Reading a nanobody interface on a RusA family endodeoxyribonuclease

The surface covered by the binder comprised a group of β-strands, one side of a helix and a loop near the C-terminus. It belonged to a RusA family crossover junction endodeoxyribonuclease from Rothia, and the binder was a nanobody (VHH) of 115 residues.

Target sequence: MQEVSFFVPGVPVPQGSKNAGVRNGRAFMYEANKKHKPWRKKIQDAAEQYRGAFAGETPVHIEETYVFERPPSVKPSKRPHMCVKPDLDKLERSTGDSVSAAKVWQDDSRVVSRFSQKLYEDETHLPLGAHITIREVTE

Starting nanobody: QVQLVESGGGLVQAGGSLRLSCAASGFTVAFVLIYWYRQAPGKEREWVAAIYGIDDTAEYADSVKGRFTISRDNAKNTVYLQMNSLKPEDTAVYYCYVMRGGQYWGQGTQVTVSA

Co-folded model of the target and the binder:
């Protein structure tokens, strides 16, 4: 039975989103800090040391927990759960593409089951970022 | 059966060092994401450090970065937390933690840093 897991600190970014943001002023400020890697590259880099872990037709299960900072204006009593963007399915696509690019599995078709959630930091003990586990499905 | 056992805690003066151990059984620590947490009296449990992967990739909370080092010895199936330049605010019970189809915590080891 094979299992790997990793943690990617930072702010998770959904599939189909640019790291630069969509507002001109916001994009300029992001560009001035060129030390930030795109989120997908961060996932890929963290996963690359598991290259080949699930070779061939190995079926896998993936678990993804995305932990976000709760804005001060978003009160736990009014909005306990993260019912805002980014969309969970787009976070899943970003992770899946990045793990595939890292060659951890043959391709996305090997994923036979998945569990994903997005949480504010106060709903969990986990640090901000993405917490990812991939394991072989047996039986 | 997954089990984590911490050891190495104790009383130390500010500026001192300790090395904590987390002995794992029921799984191999290689490739698995393992965390250290701590809980000071009257406070919530907080993340301290994490380690994973073949390259021993490590991540740290800002409050301990540069002072604490997480490492592992795969032959002993043990994860370590080397704590240097200890401060009174590092006083806490330290826990190792892993997620493997469930959440598993050790019993904890007390670290007390006196002024």
């Amino acid at each position: 039975m094979q299992e790997v897991s990793f943690f990617v600190p930072g702010v998770p970014v959904p599939q189909g989103s640019k790291n630069a943001g969509v507002r001109n002023g916001r994009a300029f400020m992001y560009e001035a800090n060129k030390k930030h890697k795109p989120w997908r590259k961060k996932i890929q880099d963290a996963a690359e040391q598991y290259r080949g872990a699930f070779a061939g037709e190995t079926p896998v299960h993936i678990e993804e927990t995305y932990v976000f900072e709760r804005p001060p204006s978003v009160k736990p009593s009014k909005r306990p759960h993260m019912c805002v963007k980014p969309d969970l399915d787009k976070l899943e696509r970003s992770t899946g593409d990045s793990v595939s690019a890292a060659k951890v599995w043959q391709d996305d078709s090997r994923v036979v089951s998945r569990f994903s959630q997005k949480l504010y930091e106060d709903e969990t003990h986990l640090p901000l970022g993405a917490h990812i586990t991939i394991r072989e499905v047996t039986e | 059966q997954v089990q984590l056992v911490e050891s190495g805690g104790g009383l130390v003066q500010a500026g001192g060092s300790l090395r904590l151990s987390c002995a794992a059984s029921g799984f191999t620590v290689a490739f698995v994401l393992i965390y250290w947490y701590r809980q000071a009296p009257g406070k919530e449990r907080e993340w301290v450090a994490a380690i994973y992967g073949i390259d021993d990739t490590a991540e740290y909370a800002d409050s301990v970065k540069g002072r604490f080092t997480i490492s592992r010895d795969n032959a002993k199936n043990t994860v370590y937390l080397q704590m240097n330049s200890l401060k009174p605010e590092d006083t806490a019970v330290y826990y190792c933690y892993v997620m493997r189809g469930g959440q598993y915590w050790g019993q904890g080891t007390q670290v007390t840093v006196s002024a």

All structures and outcomes described here were predicted by a model, and none was measured. Numbering runs sequentially along each chain and follows no antibody convention.

At the start, the nanobody's first binding loop, CDR1, lay along the target strand bearing S5, F6 and F7. CDR2 met the target helix at A46, Q49 and Y50. CDR3 and several framework aromatics gathered around the target loop of H125, L126 and P127, and CDR3 also reached target E3.

A script chose the mutations, all of them in the nanobody. Each mutant was built from and compared with the baseline, meaning the best design up to that point.

1. D55A+M99Y+R100S altered CDR2 and CDR3. The backbone of D55 had hydrogen-bonded to target Q49, M99 had rested on target L126, and R100 had formed a salt bridge with target E3. As I read the prediction, the combination was a gain for binding, and it became the baseline. A55 kept the backbone bond, Y99 lay against target E63 and hydrogen-bonded to it, and S100 hydrogen-bonded to E3. The tyrosine's reach and hydroxyl may have outweighed the lost salt bridge, though no mutation was tested alone.

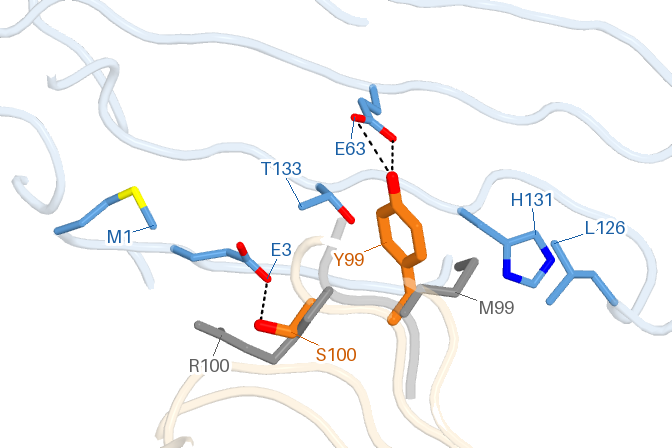
M99Y+R100S near target E3, E63 and L126, with old side chains gray, new ones orange and target residues blue. Only one of the repeated predictions is pictured each time, with dashes for its possible hydrogen bonds; a bond that most other predictions lack is treated as absent in the text.

2. Y35V+Y99D replaced two tyrosines. Y35 had contacted target L126 and H131, hydrogen-bonding to the latter, while Y99 had engaged target E63. Under these mutations, predicted affinity went down sharply. No reliable bound arrangement emerged, so new contacts could not be read. Valine probably fell short of H131, and aspartate would have brought a negative charge toward E63.

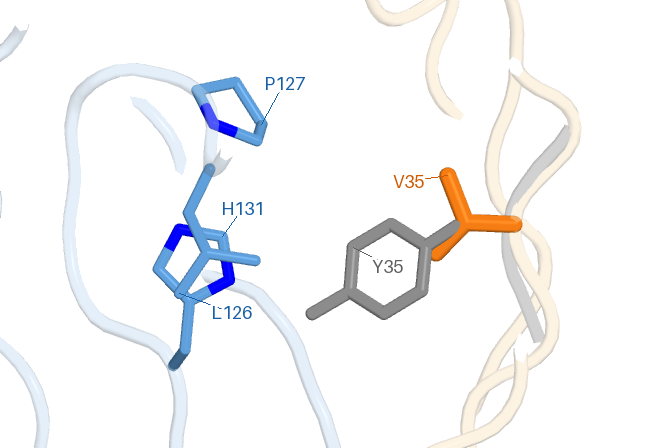
Y35V, overlaid on the baseline pose, with target L126, P127 and H131.

3. Y35N+Y52W+S100H involved all three CDRs. Y35 had met target L126 and H131, Y52 had nestled against target F6, A46 and Q49, and S100 had bonded to target E3. Against the target, this made for a much worse binder in the model, with no dependable placement. Asparagine may have offered too little surface, or tryptophan too much bulk between strand and helix.

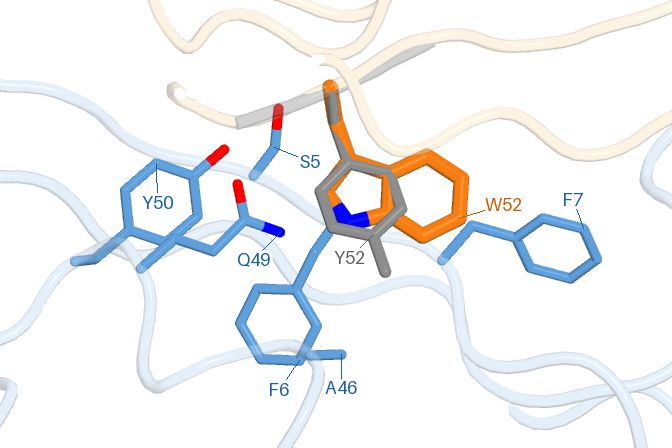
Y52W, overlaid on the baseline pose, among target F6, A46, Q49 and Y50.

4. Y52V+G53Y changed adjacent CDR2 residues. Y52 had touched target F6, A46 and Q49, and the G53 backbone had hydrogen-bonded to target Y50. Compared with the baseline, the pair was predicted to reduce affinity greatly. The binding geometry was left uncertain. Moving the aromatic ring along by one position plausibly emptied one space while crowding another.

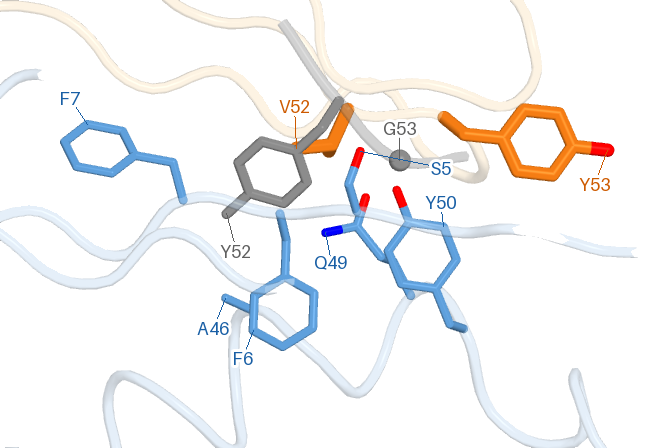
Y52V+G53Y beside target F6, A46, Q49 and Y50.

5. V32M+G53I enlarged V32, which had only grazed target E3 and S5, and G53, the backbone partner of target Y50. Set against the baseline, the mutant's computed binding was far inferior. The model could not place it with confidence. Glycine permits close approaches and backbone angles that β-branched isoleucine resists, which offered one explanation, although methionine may have contributed.

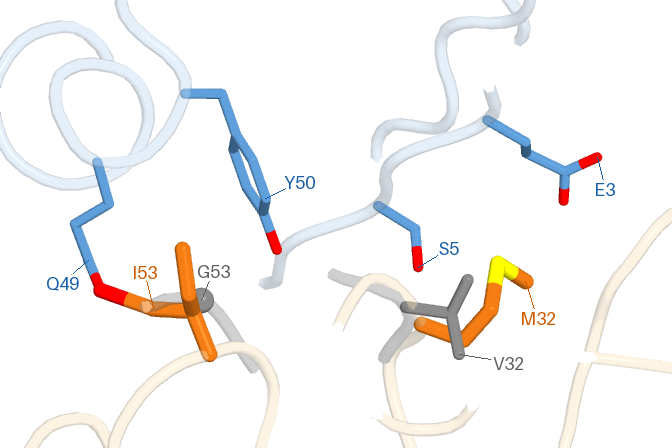
V32M+G53I with target E3, S5, Q49 and Y50.

6. L33F+G53S paired a small addition at G53, beside target Y50, with a ring at L33. That leucine had lain across target S5, F6 and F7, its backbone bonded to S5. The modelled complex held together much less tightly than the baseline, and its contacts were too uncertain to interpret. Phenylalanine may have overfilled the space over the strand, or even serine may have been too much at position 53.

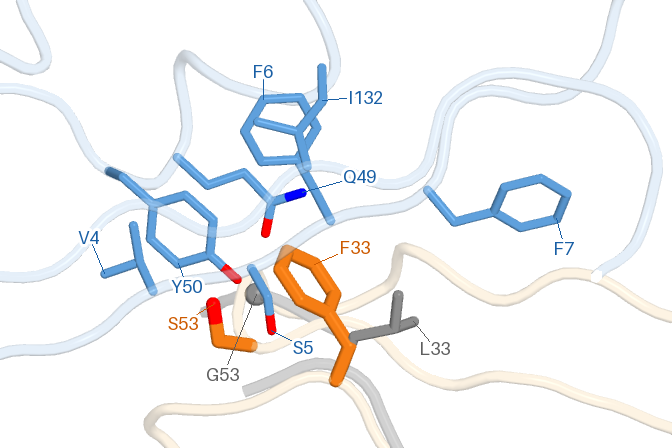
L33F+G53S, overlaid on the baseline pose, near target S5, F6, F7 and Y50.

7. L33S+Y52H+Y99N put smaller polar residues where L33 had covered target S5 to F7, Y52 had met target F6 and the helix, and Y99 had bonded to target E63. To my eye, the prediction was a heavy loss for binding. No trustworthy complex resulted, perhaps because packing surface was removed from all three loops at once.

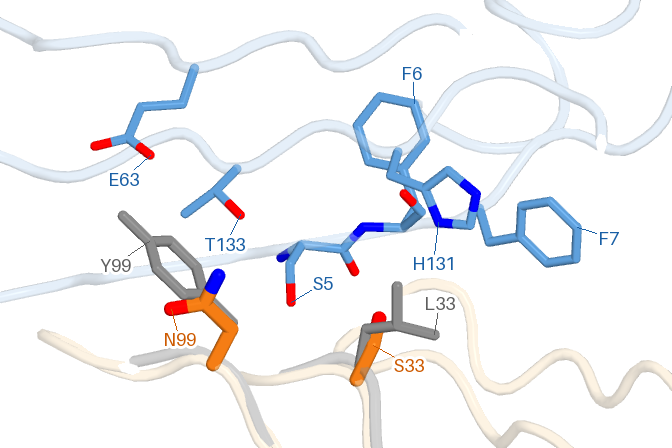
L33S+Y99N, overlaid on the baseline pose, with target S5, F6, F7 and E63.

8. G53Y+D56S changed the glycine bonded to target Y50 and an aspartate that had only brushed target Q49. Under this pair, expected affinity fell steeply, and the nanobody had no well-defined position. Because D56 contributed so little contact, suspicion fell mainly on the bulky ring at position 53, though the aspartate might have helped shape the loop.

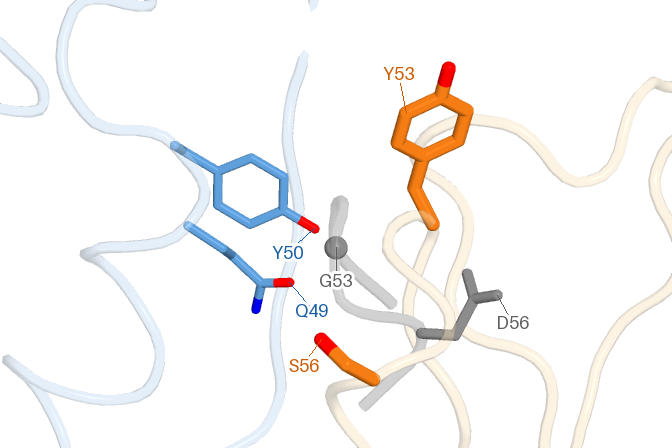
G53Y+D56S beside target Q49 and Y50.

9. A30S+V32I made two modest changes in CDR1. A30 had lacked any consistent target contact, and V32 had scarcely reached target E3 and S5. The pair made for a better predicted binder and was carried forward as the baseline. S30 still made no lasting contact, whereas I32 now leaned on E3. Its extra carbon plausibly filled a gap beside the glutamate's aliphatic stem, although an indirect effect of serine could not be excluded.

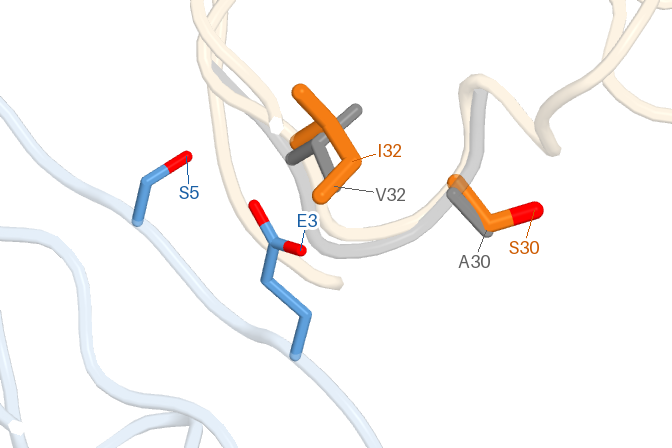
A30S+V32I with target E3 and S5.

10. L33I+I54R+Y99L changed the leucine over target S5 to F7, an isoleucine whose backbone had bonded to target Q49, and the tyrosine at target E63. Relative to the baseline, the set was predicted to reduce affinity. I33 kept the strand contacts and R54 added a bond to the Q49 backbone, but L99 lost E63 and merely skimmed target E3. Elsewhere, binder A55 replaced Y52 in packing against Q49, and binder Q103 bonded to target H125. Losing E63 was a plausible cost that these additions did not repay.

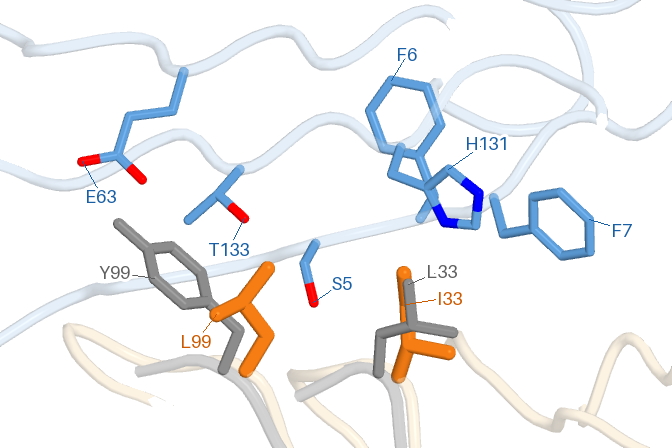
L33I+Y99L near target S5, F6, F7 and E63.

11. L33Y+S100P replaced the leucine on target S5, F6 and F7 and the serine bonded to target E3. Judged against the baseline, modelled binding was greatly inferior, with no credible docking arrangement. Tyrosine may have been too large for the strand contact, while proline removed a hydroxyl and would have constrained CDR3.

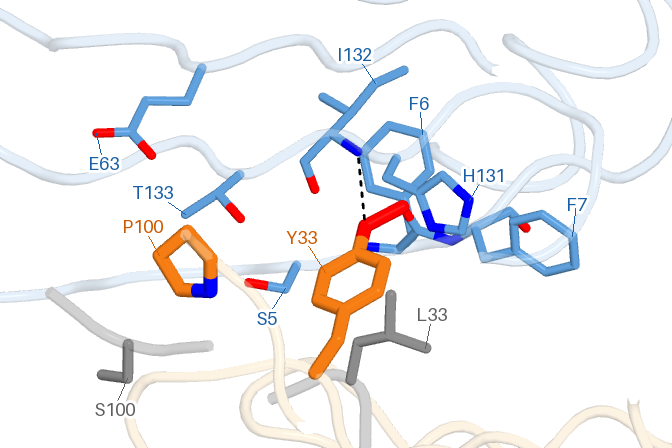
L33Y+S100P with target S5, F6, F7, E63 and H131.

12. A55L+E59L introduced two leucines into CDR2. A55 had bonded through its backbone to target Q49, and E59 had rested against target F7 and P9. The predicted complex bound far less tightly than the baseline. Both leucines kept those contacts, and L55 added packing against Q49. However, binder Y52 lost target A46, and binder Y97 lost its hold on target H125. These remote losses suggested that the nanobody had shifted on the surface.

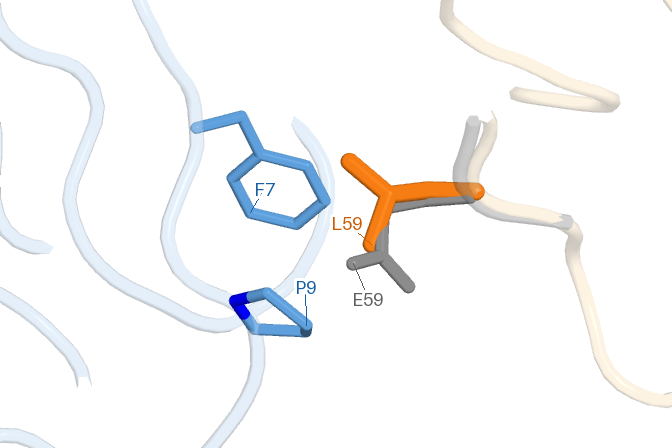
E59L beside target F7 and P9.

13. L33V+T57S+Q103H shortened L33, over target S5 to F7, and T57, hydrogen-bonded to target Q49. It also replaced Q103, at the fringe of target H125. I read the computed result as a loss for binding. The new residues kept their predecessors' contacts, but binder F31 lost its backbone bond to target Y50. Binder Y99 left target E63 and, along with Y97, settled against target L126. Trimming side chains may have changed how the loops were seated.

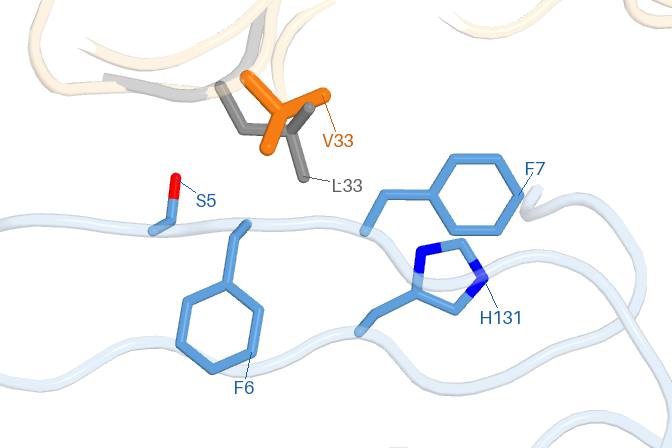
L33V with target S5, F6, F7 and H131.

14. I32E+Q103D placed acids where I32 had pressed on target E3 and Q103 had lightly touched target H125. Under these mutations, computed affinity dropped a long way. D103 remained peripheral, and E32 had no stable contact. The backbone bonds from binder F31 and L33 to target S5 disappeared, as did that from F31 to target Y50. Repulsion between E32 and target E3 probably pushed CDR1 off the strand.

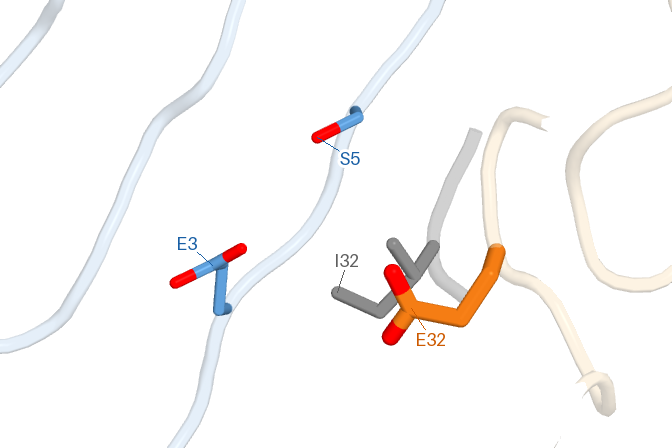
I32E near target E3 and S5.

15. F31Q+G53A+Y97R altered each CDR. F31 had made backbone bonds to target S5 and Y50 and lain against Y50, G53 had also bonded to Y50, and Y97 had packed against and bonded to target H125. The set made for a far poorer predicted binder, whose position remained unresolved. The loss of either aromatic ring, or the added methyl at position 53, could have been responsible.

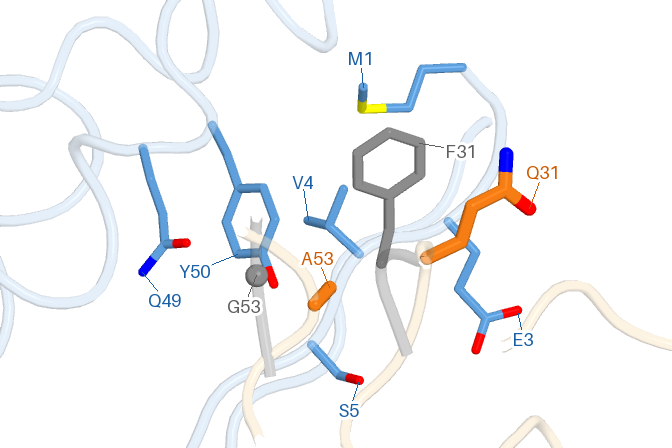
F31Q+G53A, overlaid on the baseline pose, with target S5, Q49 and Y50.

16. I54H+Q103N exchanged I54, whose backbone had bonded to target Q49, and Q103, in marginal contact with target H125. Compared with the baseline, the pair was predicted to enhance affinity, and it became the new baseline. H54 kept the backbone bond, and N103 had no persistent target contact. The contacts did not explain the gain.

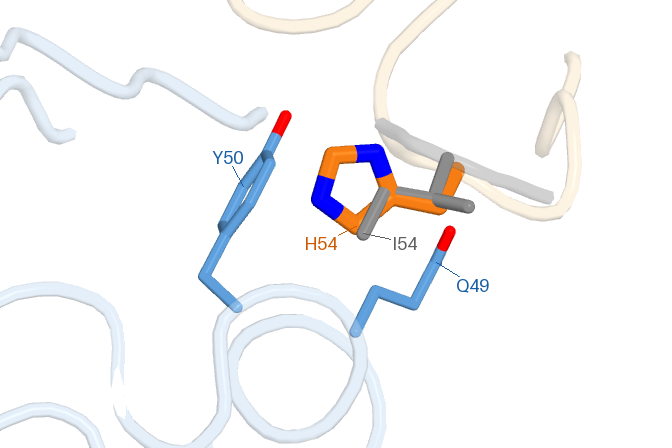
I54H beside target Q49 and Y50.

17. F31E+G53Y+Y97H replaced F31, backbone-bonded to target S5 and Y50, along with G53 at target Y50 and Y97 at target H125. When the mutant was set against the baseline, its expected binding proved much inferior. No reliable structure showed why. Crowding at position 53 was again a candidate, as were an added acid near target E3 and a shorter reach toward H125.

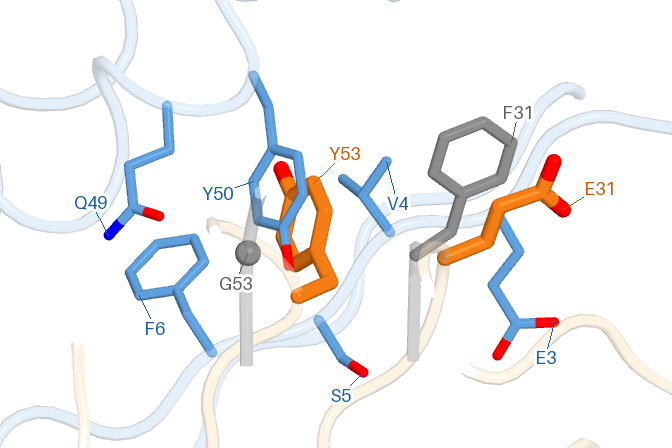
F31E+G53Y, overlaid on the baseline pose, near target E3, S5, Q49 and Y50.

18. A50G+G53L+G101P changed binder A50 and G101, which had only glanced against target F7 and E3 respectively, and G53, bonded to target Y50. The computed complex bound much less tightly than the baseline and had no settled geometry. Leucine probably fitted poorly beside the helix, though adding a glycine and a proline could also have disturbed the nanobody's backbone.

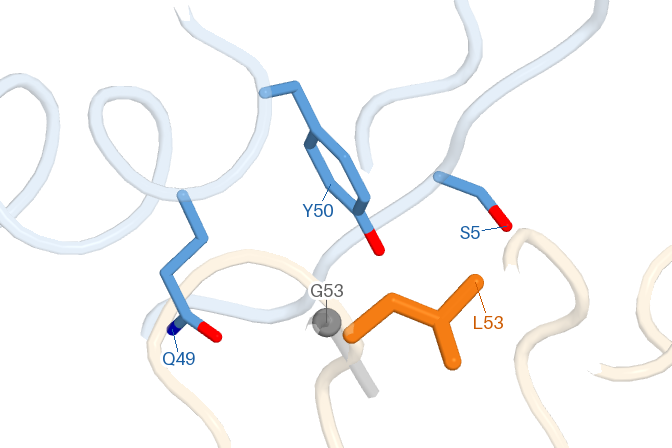
G53L, overlaid on the baseline pose, with target S5, Q49 and Y50.

The best design overall was mutant 16, which carried A30S+V32I+I54H+D55A+M99Y+R100S+Q103N, accumulated through mutants 1, 9 and 16. It was predicted to bind far better than the starting nanobody, and its interface was modelled with confidence.

Final nanobody: QVQLVESGGGLVQAGGSLRLSCAASGFTVSFILIYWYRQAPGKEREWVAAIYGHADTAEYADSVKGRFTISRDNAKNTVYLQMNSLKPEDTAVYYCYVYSGGNYWGQGTQVTVSA

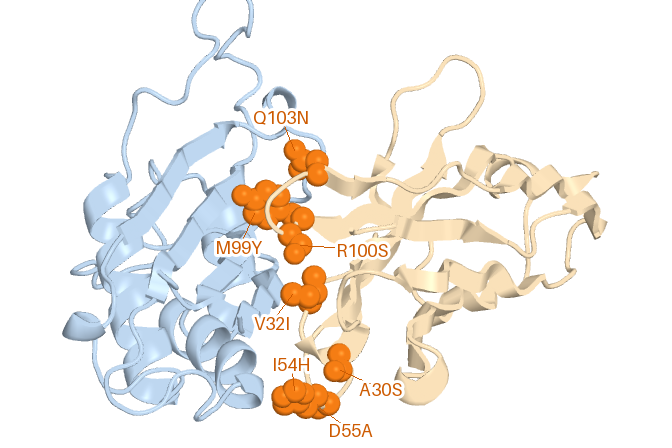
The whole final complex, with the target pale blue, the binder pale orange and side chains that differ from the start as orange spheres.

Along the target strand, the predictions favored a CDR1 held to target S5 by the backbones of binder F31 and L33. Leucine appeared to suit position 33. Mutants with isoleucine or valine there kept the local contacts but fared worse, and those with an aromatic residue or serine fared far worse. At binder position 32, beside target E3, they favored isoleucine and argued against an acid.

At the helix, they favored binder Y52 against target F6 and A46, followed by a loop whose backbone bonded to target Q49 and Y50, supported by the hydroxyl of binder T57. Glycine at position 53 was the most consistent preference, since every mutant that replaced it fared far worse, even with alanine or serine. Histidine and alanine served at positions 54 and 55, whereas leucines at 55 and 59 together were disfavored.

Around the target loop and neighboring strands, the favored designs relied on aromatic side chains: binder Y35 on target L126 and H131, binder Y37, Y97 and W105 around target H125, and binder W47 on target F7 and P127. They met the target's acids with neutral hydroxyls, binder Y99 at E63 and binder S100 at E3.

Because mutations always came in groups, each preference remained an inference. Taken together, the predictions favored preserving the backbone bonds and aromatic contacts, while avoiding any side chain at binder position 53, a large change of size at 33, and negative charge facing target E3 or E63.